# Designing an antibody Fv against a phage tail assembly protein

Target, a phage tail assembly protein from Pasteurellaceae: MSNQAVETLKNLRVYTTYQLKHPVDLADGTRLTEINLRRLKGKDLGDFEEKRLDSKHEYQMVKFFVNRLSNLTFEDIDELDGIDINGLTVLIVDLLLEGKPKASES

Starting Fv (heavy chain H: and light chain L:, each numbered sequentially): VH: QITLKESGPTLVKPTQTLTLTCTFSGFSLSTSDFPVSWIRQPPGKALEWLASIFSSDEKDNNPSLKSRLTVTKDTSKNQVVLTMTNMDPVDTATYYCARMNFRSYRGNIFNIWGQGTLVTVSS VL: DIQMTQSPSSLSTSVGDRVTITCRASQDIVVYFAWYQQKPGKAPKLLIYAAKYLQSGVASRFSGSGSGTDFTFTISSLQPEDVATYFCQQGYGDTVTFGQGTKLEIK

The two are predicted to dock like this:
């Protein structure tokens, strides 16, 4: 399978993409500029509920979902800039609340 | 239907200890994962969070008041109790108990409130 | 301590007008932010959580936006029943802080 075909298959699984404000060099020698996330599934939510995280464990929540929905290791996530962790938090909260009524401007 | 009701004295003298009770109906403190918080409001002023108690008995306190506050729960009576020492006239306020929704992705928010009880601190 | 600075402290406007209230946090609280309505003699009522999501049973004319330090609350078309005091609230980490409130009146 060509590198182009592998990249095409990865993009077909992508539900949303987070663009890093501060790219990082990963331990495997690649430069990370964006994080591609797949859709949430029932198993992801069930496994998260088993952790019984409260509001004091925001980073553990973000780390769980970024690891579960992307190809990043926990170690990769620990190398991200704090601004990007906050951006990912916003994205993860939005994924978890998807389908709830938003207070949108009309 | 879940309801919360504050009870206790409405008049307290300076230096005395205030004890307020929050009684729950419609759910059980022993079997639910619902933190309870105490919040007060001086007449015409902003809300001030006092303390929260979690199902695990973990507690959070307003740092400026933590030496004066004790929060406990009595699961057999379905009650949460606030004790506040060394009351002063500036502590005159309506005291509320509230149920906290504490899921990490929603933050610490208060979706159900008691009706409140006014406590006046006066000689 | 995370301080919440709410603006304006009072506002008088007409039925049908767009109302905007702002709140600034002294540090980054991401989206752990809520808006409350309080009518005289009543406990506060949660309107908006996670900065922009409507609590169940809340009218769609209420909206919220923002993340980080700057947050905005909007009533798209003011109704007579919206006369109240509005409070912002941070719920980040292990503390809770409320704004000083905005008293909204109809003129």
């Amino acid at each position: 399978m060509s590198n182009q075909a592998v990249e095409t298959l990865k993009n077909l699984r992508v539900y949303t993409t987070y663009q890093l404000k501060h790219p990082v060099d990963l331990a495997d020698g690649t430069r990370l500029t964006e994080i591609n996330l797949r859709r949430l599934k029932g198993k992801d939510l069930g496994d998260f509920e088993e952790k019984r995280l409260d509001s004091k464990h925001e980073y553990q929540m973000v780390k769980f979902f970024v690891n579960r929905l992307s190809n990043l290791t926990f170690e990769d996530i620990d190398e991200l800039d704090g601004i990007d962790i906050n951006g990912l938090t916003v994205l993860i909260v939005d994924l978890l609340l998807e389908g709830k009524p938003k207070a949108s401007e009309s | 239907q879940i309801t919360l009701k504050e009870s206790g004295p409405t008049l307290v003298k300076p230096t005395q200890t205030l004890t307020l009770t929050c009684t729950f109906s419609g759910f059980s403190l022993s079997t639910s994962d619902f933190p309870v918080s105490w919040i007060r409001q001086p007449p015409g002023k902003a809300l001030e969070w006092l303390a929260s108690i979690f199902s695990s008995d973990e507690k959070d306190n307003n740092p400026s008041l933590k030496s004066r506050l004790t929060v406990t729960k009595d699961t057999s009576k379905n009650q949460v109790v606030l004790t506040m020492t060394n009351m002063d006239p500036v502590d005159t306020a309506t005291y509320y108990c509230a149920r906290m929704n504490f899921r990490s992705y929603r933050g610490n928010i208060f979706n159900i409130w008691g009706q409140g009880t006014l406590v006046t601190v006066s000689s | 301590d995370i301080q919440m600075t709410q603006s304006p402290s009072s506002l008088s406007t007409s039925v049908g007008d767009r109302v905007t209230i702002t709140c600034r946090a002294s540090q980054d609280i991401v989206v752990y932010f809520a808006w409350y309505q309080q009518k005289p003699g009543k406990a506060p009522k949660l309107l908006i959580y996670a900065a922009k999501y409507l609590q169940s049973g809340v009218a769609s004319r209420f909206s919220g936006s923002g993340s980080g330090t700057d947050f905005t609350f909007t009533i798209s078309s003011l109704q007579p029943e919206d006369v109240a005091t509005y409070f912002c609230q941070q719920g980040y980490g292990d503390t809770v802080t409320f704004g000083q409130g905005t008293k909204l009146e109809i003129k």

All structures and outcomes described here came from model predictions, and none from experiment.

## Round 1

L:Val31Pro, in CDR-L1, weakened predicted binding, so the starting design remained the reference. The valine had rested against Val90 and Val93 on a target helix, whereas the variant could not be placed with confidence. Proline restricts the backbone and may have unsettled the loop in this particular sequence.

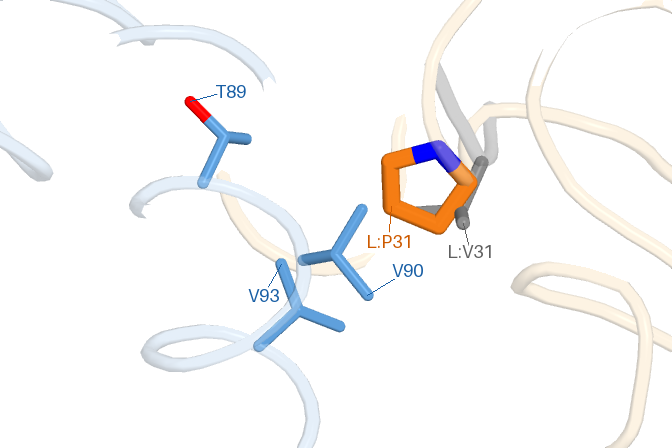
L:Val31Pro, with the old side chain gray, the new one orange, and target Thr89, Val90 and Val93 blue. Dashes in these pictures mark polar contacts in a single prediction; the text goes by what most predictions agree on, which may be fewer bonds.

## Round 2

With H:Phe102Pro/L:Asp28Gly/L:Tyr32Gly/L:Tyr53Asp, the design was predicted to bind far worse and was set aside. In the reference, L:Asp28 hydrogen-bonded to target Asn86, L:Tyr32 lay against target Glu58 and Thr89, and L:Tyr53 hydrogen-bonded to target Asp94. H:Phe102 only grazed the target.

No reliable pose emerged for the variant. The glycines removed contacting side chains, and the new aspartate may have repelled target Asp94, but no single change could be blamed.

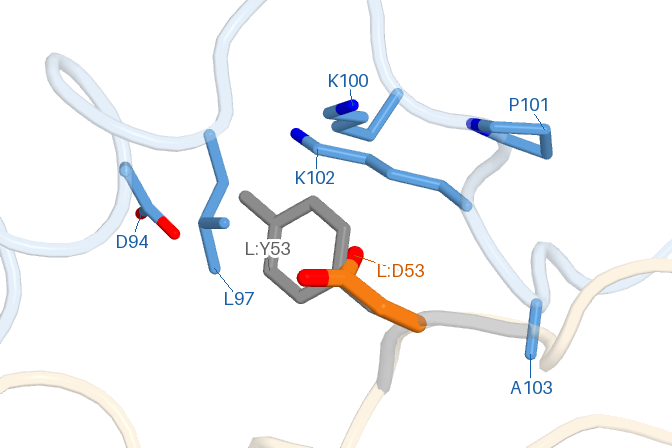
L:Tyr53Asp, overlaid on the reference pose, near target Asp94, Leu97 and Lys102.

## Round 3

H:Gly107Glu/L:Leu54Tyr made binding less likely, by the model, and was dropped. In CDR-L2, the tyrosine kept leucine's backbone hydrogen bond to target Pro101 and covered more of that loop. In CDR-H3, glutamate only brushed target Ser55, as glycine had. Nearby, H:Arg103 lost its salt bridge to target Glu49, so replacing the flexible glycine may have disturbed CDR-H3, although neither change was tested alone.

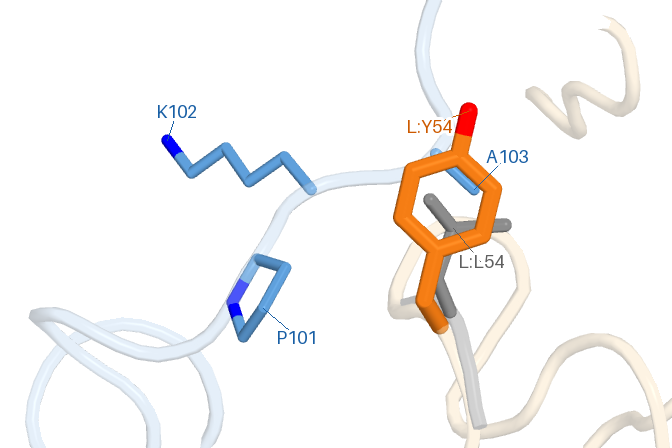
L:Leu54Tyr beside target Pro101, Lys102 and Ala103.

## Round 4

H:Ser104Pro, in CDR-H3, strengthened predicted binding and gave a new reference. Serine had leaned only on target Asp54, while proline also reached Phe48, Leu53 and Met61. Its neighbor H:Tyr105 gained contact with target Val93. The nonpolar ring probably suited this hydrophobic patch better than a hydroxyl did, and it may also have steadied the loop.

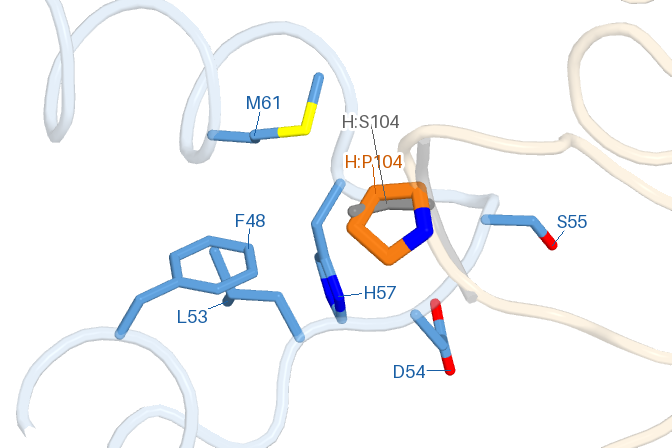
H:Ser104Pro among target Phe48, Leu53, Asp54 and Met61.

## Round 5

The pair L:Val30Ile/L:Tyr92His was predicted to bind better and was carried forward. In CDR-L1, isoleucine met target Asn86 and Thr89 just as valine had. In CDR-L3, histidine took over tyrosine's hydrogen bond to target Glu58. With the partners unchanged, the contacts gave no clear explanation, though an unfavorable approach between L:Lys52 and target Lys102 also disappeared.

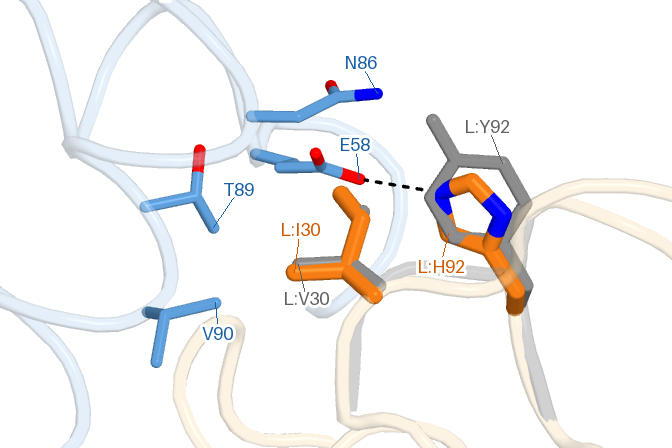
L:Val30Ile/L:Tyr92His with target Glu58, Asn86 and Thr89.

## Round 6

After H:Asn101His/H:Phe102His/H:Pro104Asn/L:His92Gly, predicted binding was far weaker, and the reference stood. H:Asn104 hydrogen-bonded to the backbone of target Asp54 but lacked proline's contact with Leu53. L:Gly92 gave up the hydrogen bond to target Glu58, and H:His102 lost phenylalanine's hold on target Asp54 and Ser55. Neither residue at H:101 engaged the target steadily. The losses across both CDR3 loops probably added up, but their shares could not be separated.

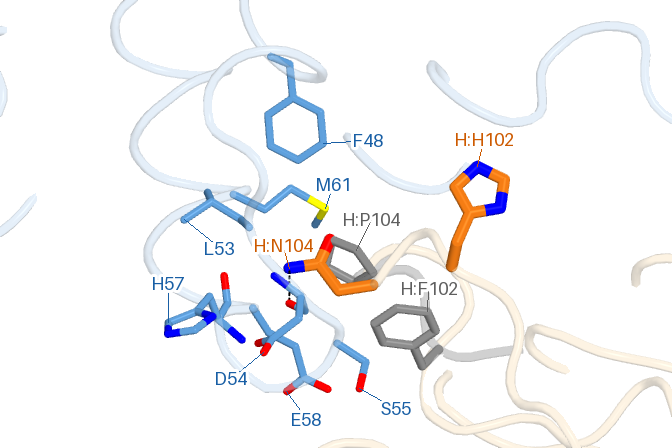
H:Phe102His/H:Pro104Asn near target Leu53, Asp54, Ser55 and Met61.

## Round 7

On its own, H:Phe102His made the design more likely to bind, by the model, and entered the reference. Like phenylalanine, histidine sat against target Asp54 and formed a backbone hydrogen bond with Ser55. A smaller, polar ring may have been a better neighbor for the acidic aspartate. The poor result of round 6 had thus concealed a change that was useful alone.

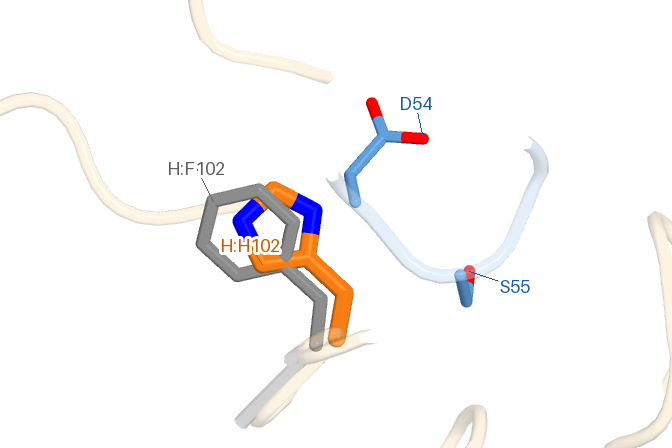
H:Phe102His beside target Asp54 and Ser55.

## Round 8

L:Val31Pro, tried on the updated reference, was predicted to bind far worse and was discarded. Proline preserved valine's contacts with target Val90 and Val93, but the binder shifted on the target. H:Tyr105 lost target Phe48, while the light chain gained contacts near the target's C-terminus. These apparently did not compensate for the altered fit at the hydrophobic patch.

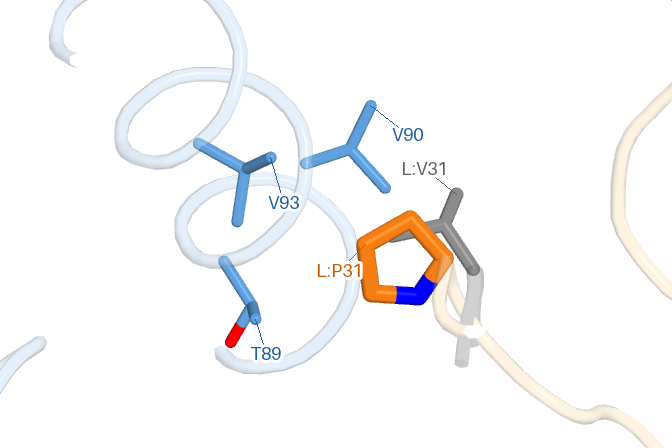
L:Val31Pro facing target Thr89, Val90 and Val93.

## Round 9

Predicted binding became weaker with H:His102Trp, so histidine stayed. Tryptophan retained both the contact with target Asp54 and the backbone hydrogen bond to Ser55, so no lost interaction explained the result. As with phenylalanine, a larger and more hydrophobic ring may have been less suited to this polar loop.

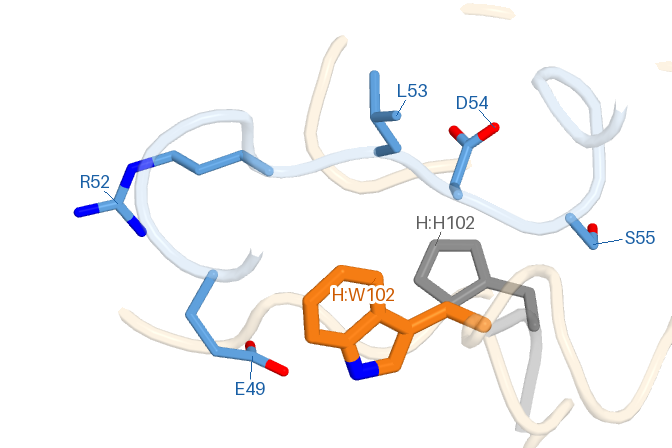
H:His102Trp near target Glu49, Arg52, Asp54 and Ser55.

## Round 10

The variant H:Arg103Lys/H:Arg106Lys/H:Asn111Asp/L:Phe33Leu was predicted to bind better and became the reference. H:Arg103 had formed a salt bridge with target Glu49 and a hydrogen bond to the backbone of Leu53, and lysine kept neither. H:Lys106 lost arginine's glancing contacts with target Leu97 and Glu105, while H:111 and L:33 had no lasting contact before or after.

The contacts did not account for the gain, which may have come from loop shape or charge. The salt bridge was evidently dispensable in this combination.

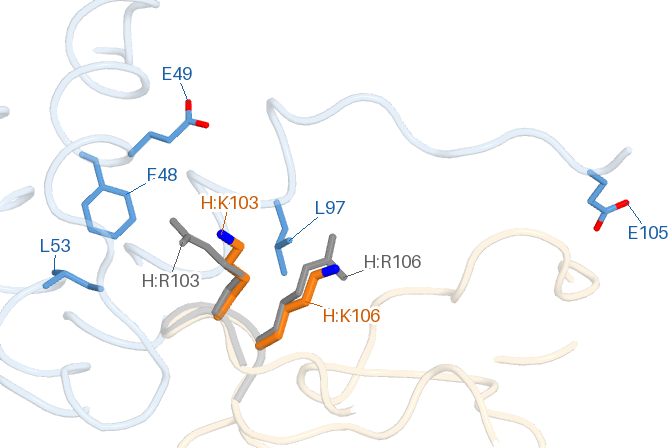
H:Arg103Lys/H:Arg106Lys with target Glu49, Leu53, Leu97 and Glu105.

## Round 11

L:Ala50Gly/L:Tyr53Leu, in CDR-L2, left the design far less likely to bind, by the model, and was not kept. Leucine still touched target Leu97 but had no hydroxyl to hydrogen-bond with Asp94. Glycine lost alanine's faint contacts with target Val93 and Leu97, and L:Tyr49 also came away from Leu97. Together, the changes seemed to cost both a polar anchor and hydrophobic cover on the helix.

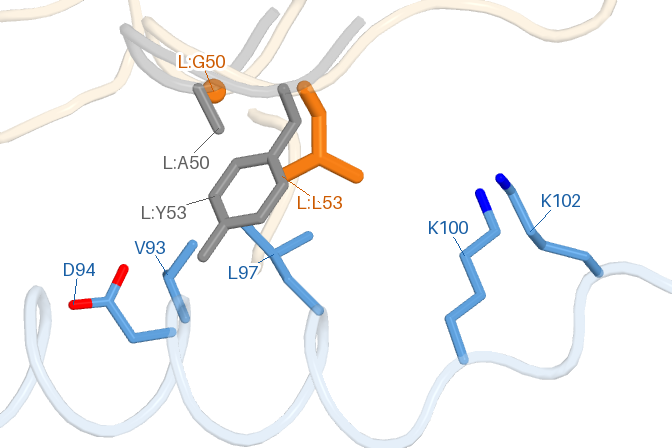
L:Ala50Gly/L:Tyr53Leu beside target Val93, Asp94 and Leu97.

## Round 12

H:Asn101Tyr/H:Asp111Asn/L:Val31Ile/L:His92Tyr gave weaker predicted binding, leaving the reference in place. L:Ile31 kept valine's partners, target Val90 and Val93, and neither heavy-chain position made steady contact. L:Tyr92 only skimmed target Glu58, where histidine had formed a hydrogen bond. Elsewhere, H:Tyr105 lost target Val93, and L:Lys52 approached the like-charged target Lys102. Any of these could have contributed.

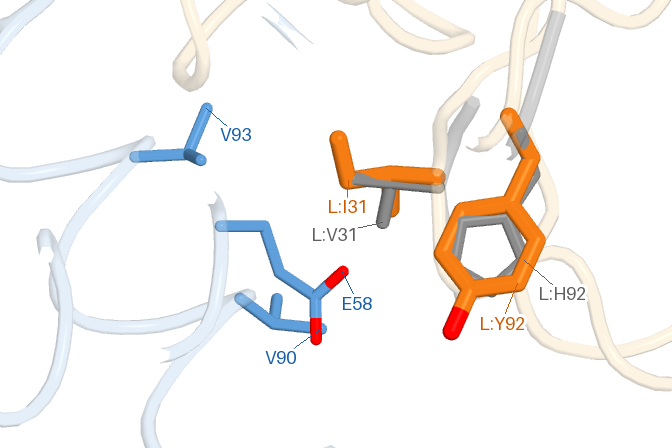
L:Val31Ile/L:His92Tyr with target Glu58, Val90 and Val93.

## Round 13

Applied to the current reference, L:Val31Pro left predicted binding about the same, and valine was retained. Proline again took over the contacts with target Val90 and Val93, this time without a shift in pose. Its cost therefore seemed to depend on the surrounding sequence, and the changes of round 10 may have made it easier to accommodate.

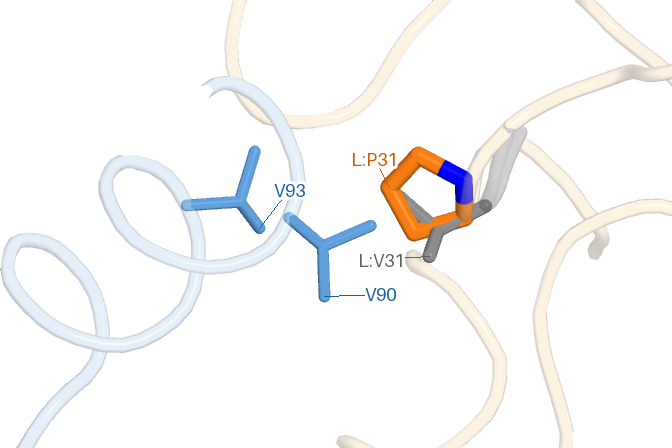
L:Val31Pro against target Val90 and Val93.

## Round 14

The double reversion H:His102Phe/H:Pro104Ser was predicted to bind worse and was not adopted. Phenylalanine matched histidine's contacts. Serine still reached target Leu53, Asp54 and Met61 and added a backbone hydrogen bond to Leu53, but it lost Phe48, while H:Tyr105 lost target Val93. This agreed with rounds 4 and 7, and suggested that hydrophobic contact here was worth more than an extra hydrogen bond.

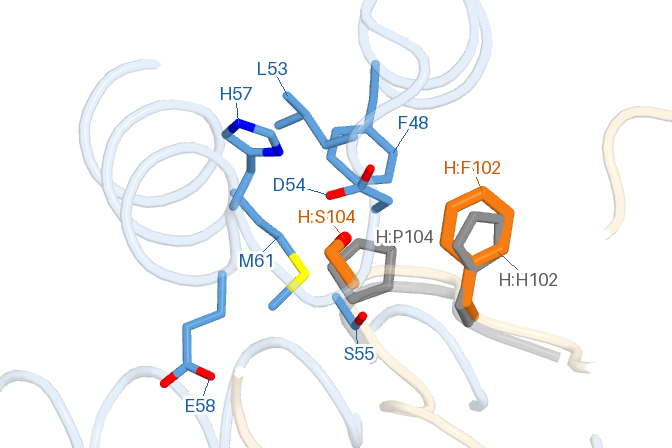
H:His102Phe/H:Pro104Ser among target Phe48, Leu53, Asp54, Ser55 and Met61.

## Round 15

With H:Asn101Asp, the design was about as likely to bind, by the model, and the reference was unchanged. Neither side chain made steady contact from this CDR-H3 position, which may be why the added negative charge mattered little.

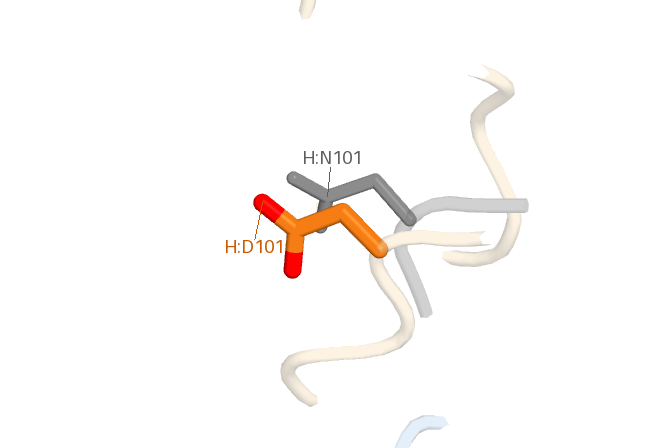
H:Asn101Asp, with no target residue close enough to be drawn.

## What the predictions favored

The best design was the reference from round 10, predicted to bind far better than the start. It carried H:Phe102His/H:Arg103Lys/H:Ser104Pro/H:Arg106Lys/H:Asn111Asp and L:Val30Ile/L:Phe33Leu/L:Tyr92His.

Final sequence: VH: QITLKESGPTLVKPTQTLTLTCTFSGFSLSTSDFPVSWIRQPPGKALEWLASIFSSDEKDNNPSLKSRLTVTKDTSKNQVVLTMTNMDPVDTATYYCARMNHKPYKGNIFDIWGQGTLVTVSS VL: DIQMTQSPSSLSTSVGDRVTITCRASQDIIVYLAWYQQKPGKAPKLLIYAAKYLQSGVASRFSGSGSGTDFTFTISSLQPEDVATYFCQQGHGDTVTFGQGTKLEIK

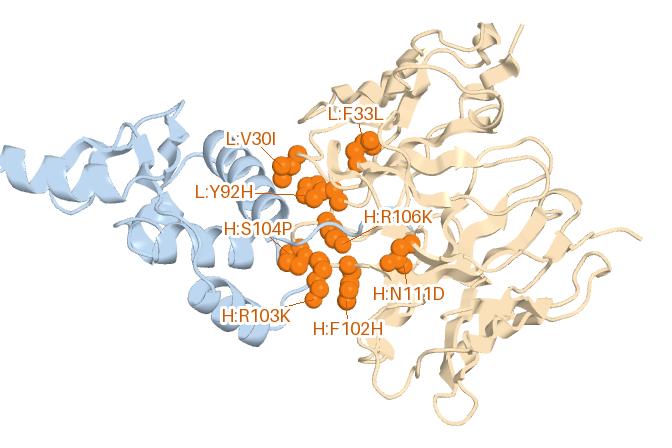
The final complex, with the target pale blue, the binder pale orange, and side chains that differ from the start as orange spheres.

In CDR-H3, the predictions favored proline at H:104, which joined the aromatic H:Tyr105 in covering target Phe48, Leu53, Met61, Val93, Leu96 and Leu97. Beside target Asp54, they preferred a compact, polar histidine at H:102. On the same target loop, H:Asn108 hydrogen-bonded to Ser55, and H:Glu58 and H:Asp60 formed salt bridges with Lys56, although these binder residues, like H:Tyr105, were never varied.

In the light chain, the favored design set the branched hydrophobic L:Ile30 and L:Val31, along with L:Tyr32 and L:Tyr49, against the target's helices. It also supplied polar partners: L:Asp28 for target Asn86, L:His92 for target Glu58, and L:Lys52 and L:Tyr53 for target Asp94.

The predictions argued against bulkier rings at H:102 and small polar residues at H:104, and proline at L:31 was at best neutral. Combinations that put glycine at light-chain contact positions fared especially badly, including both that also replaced L:Tyr53.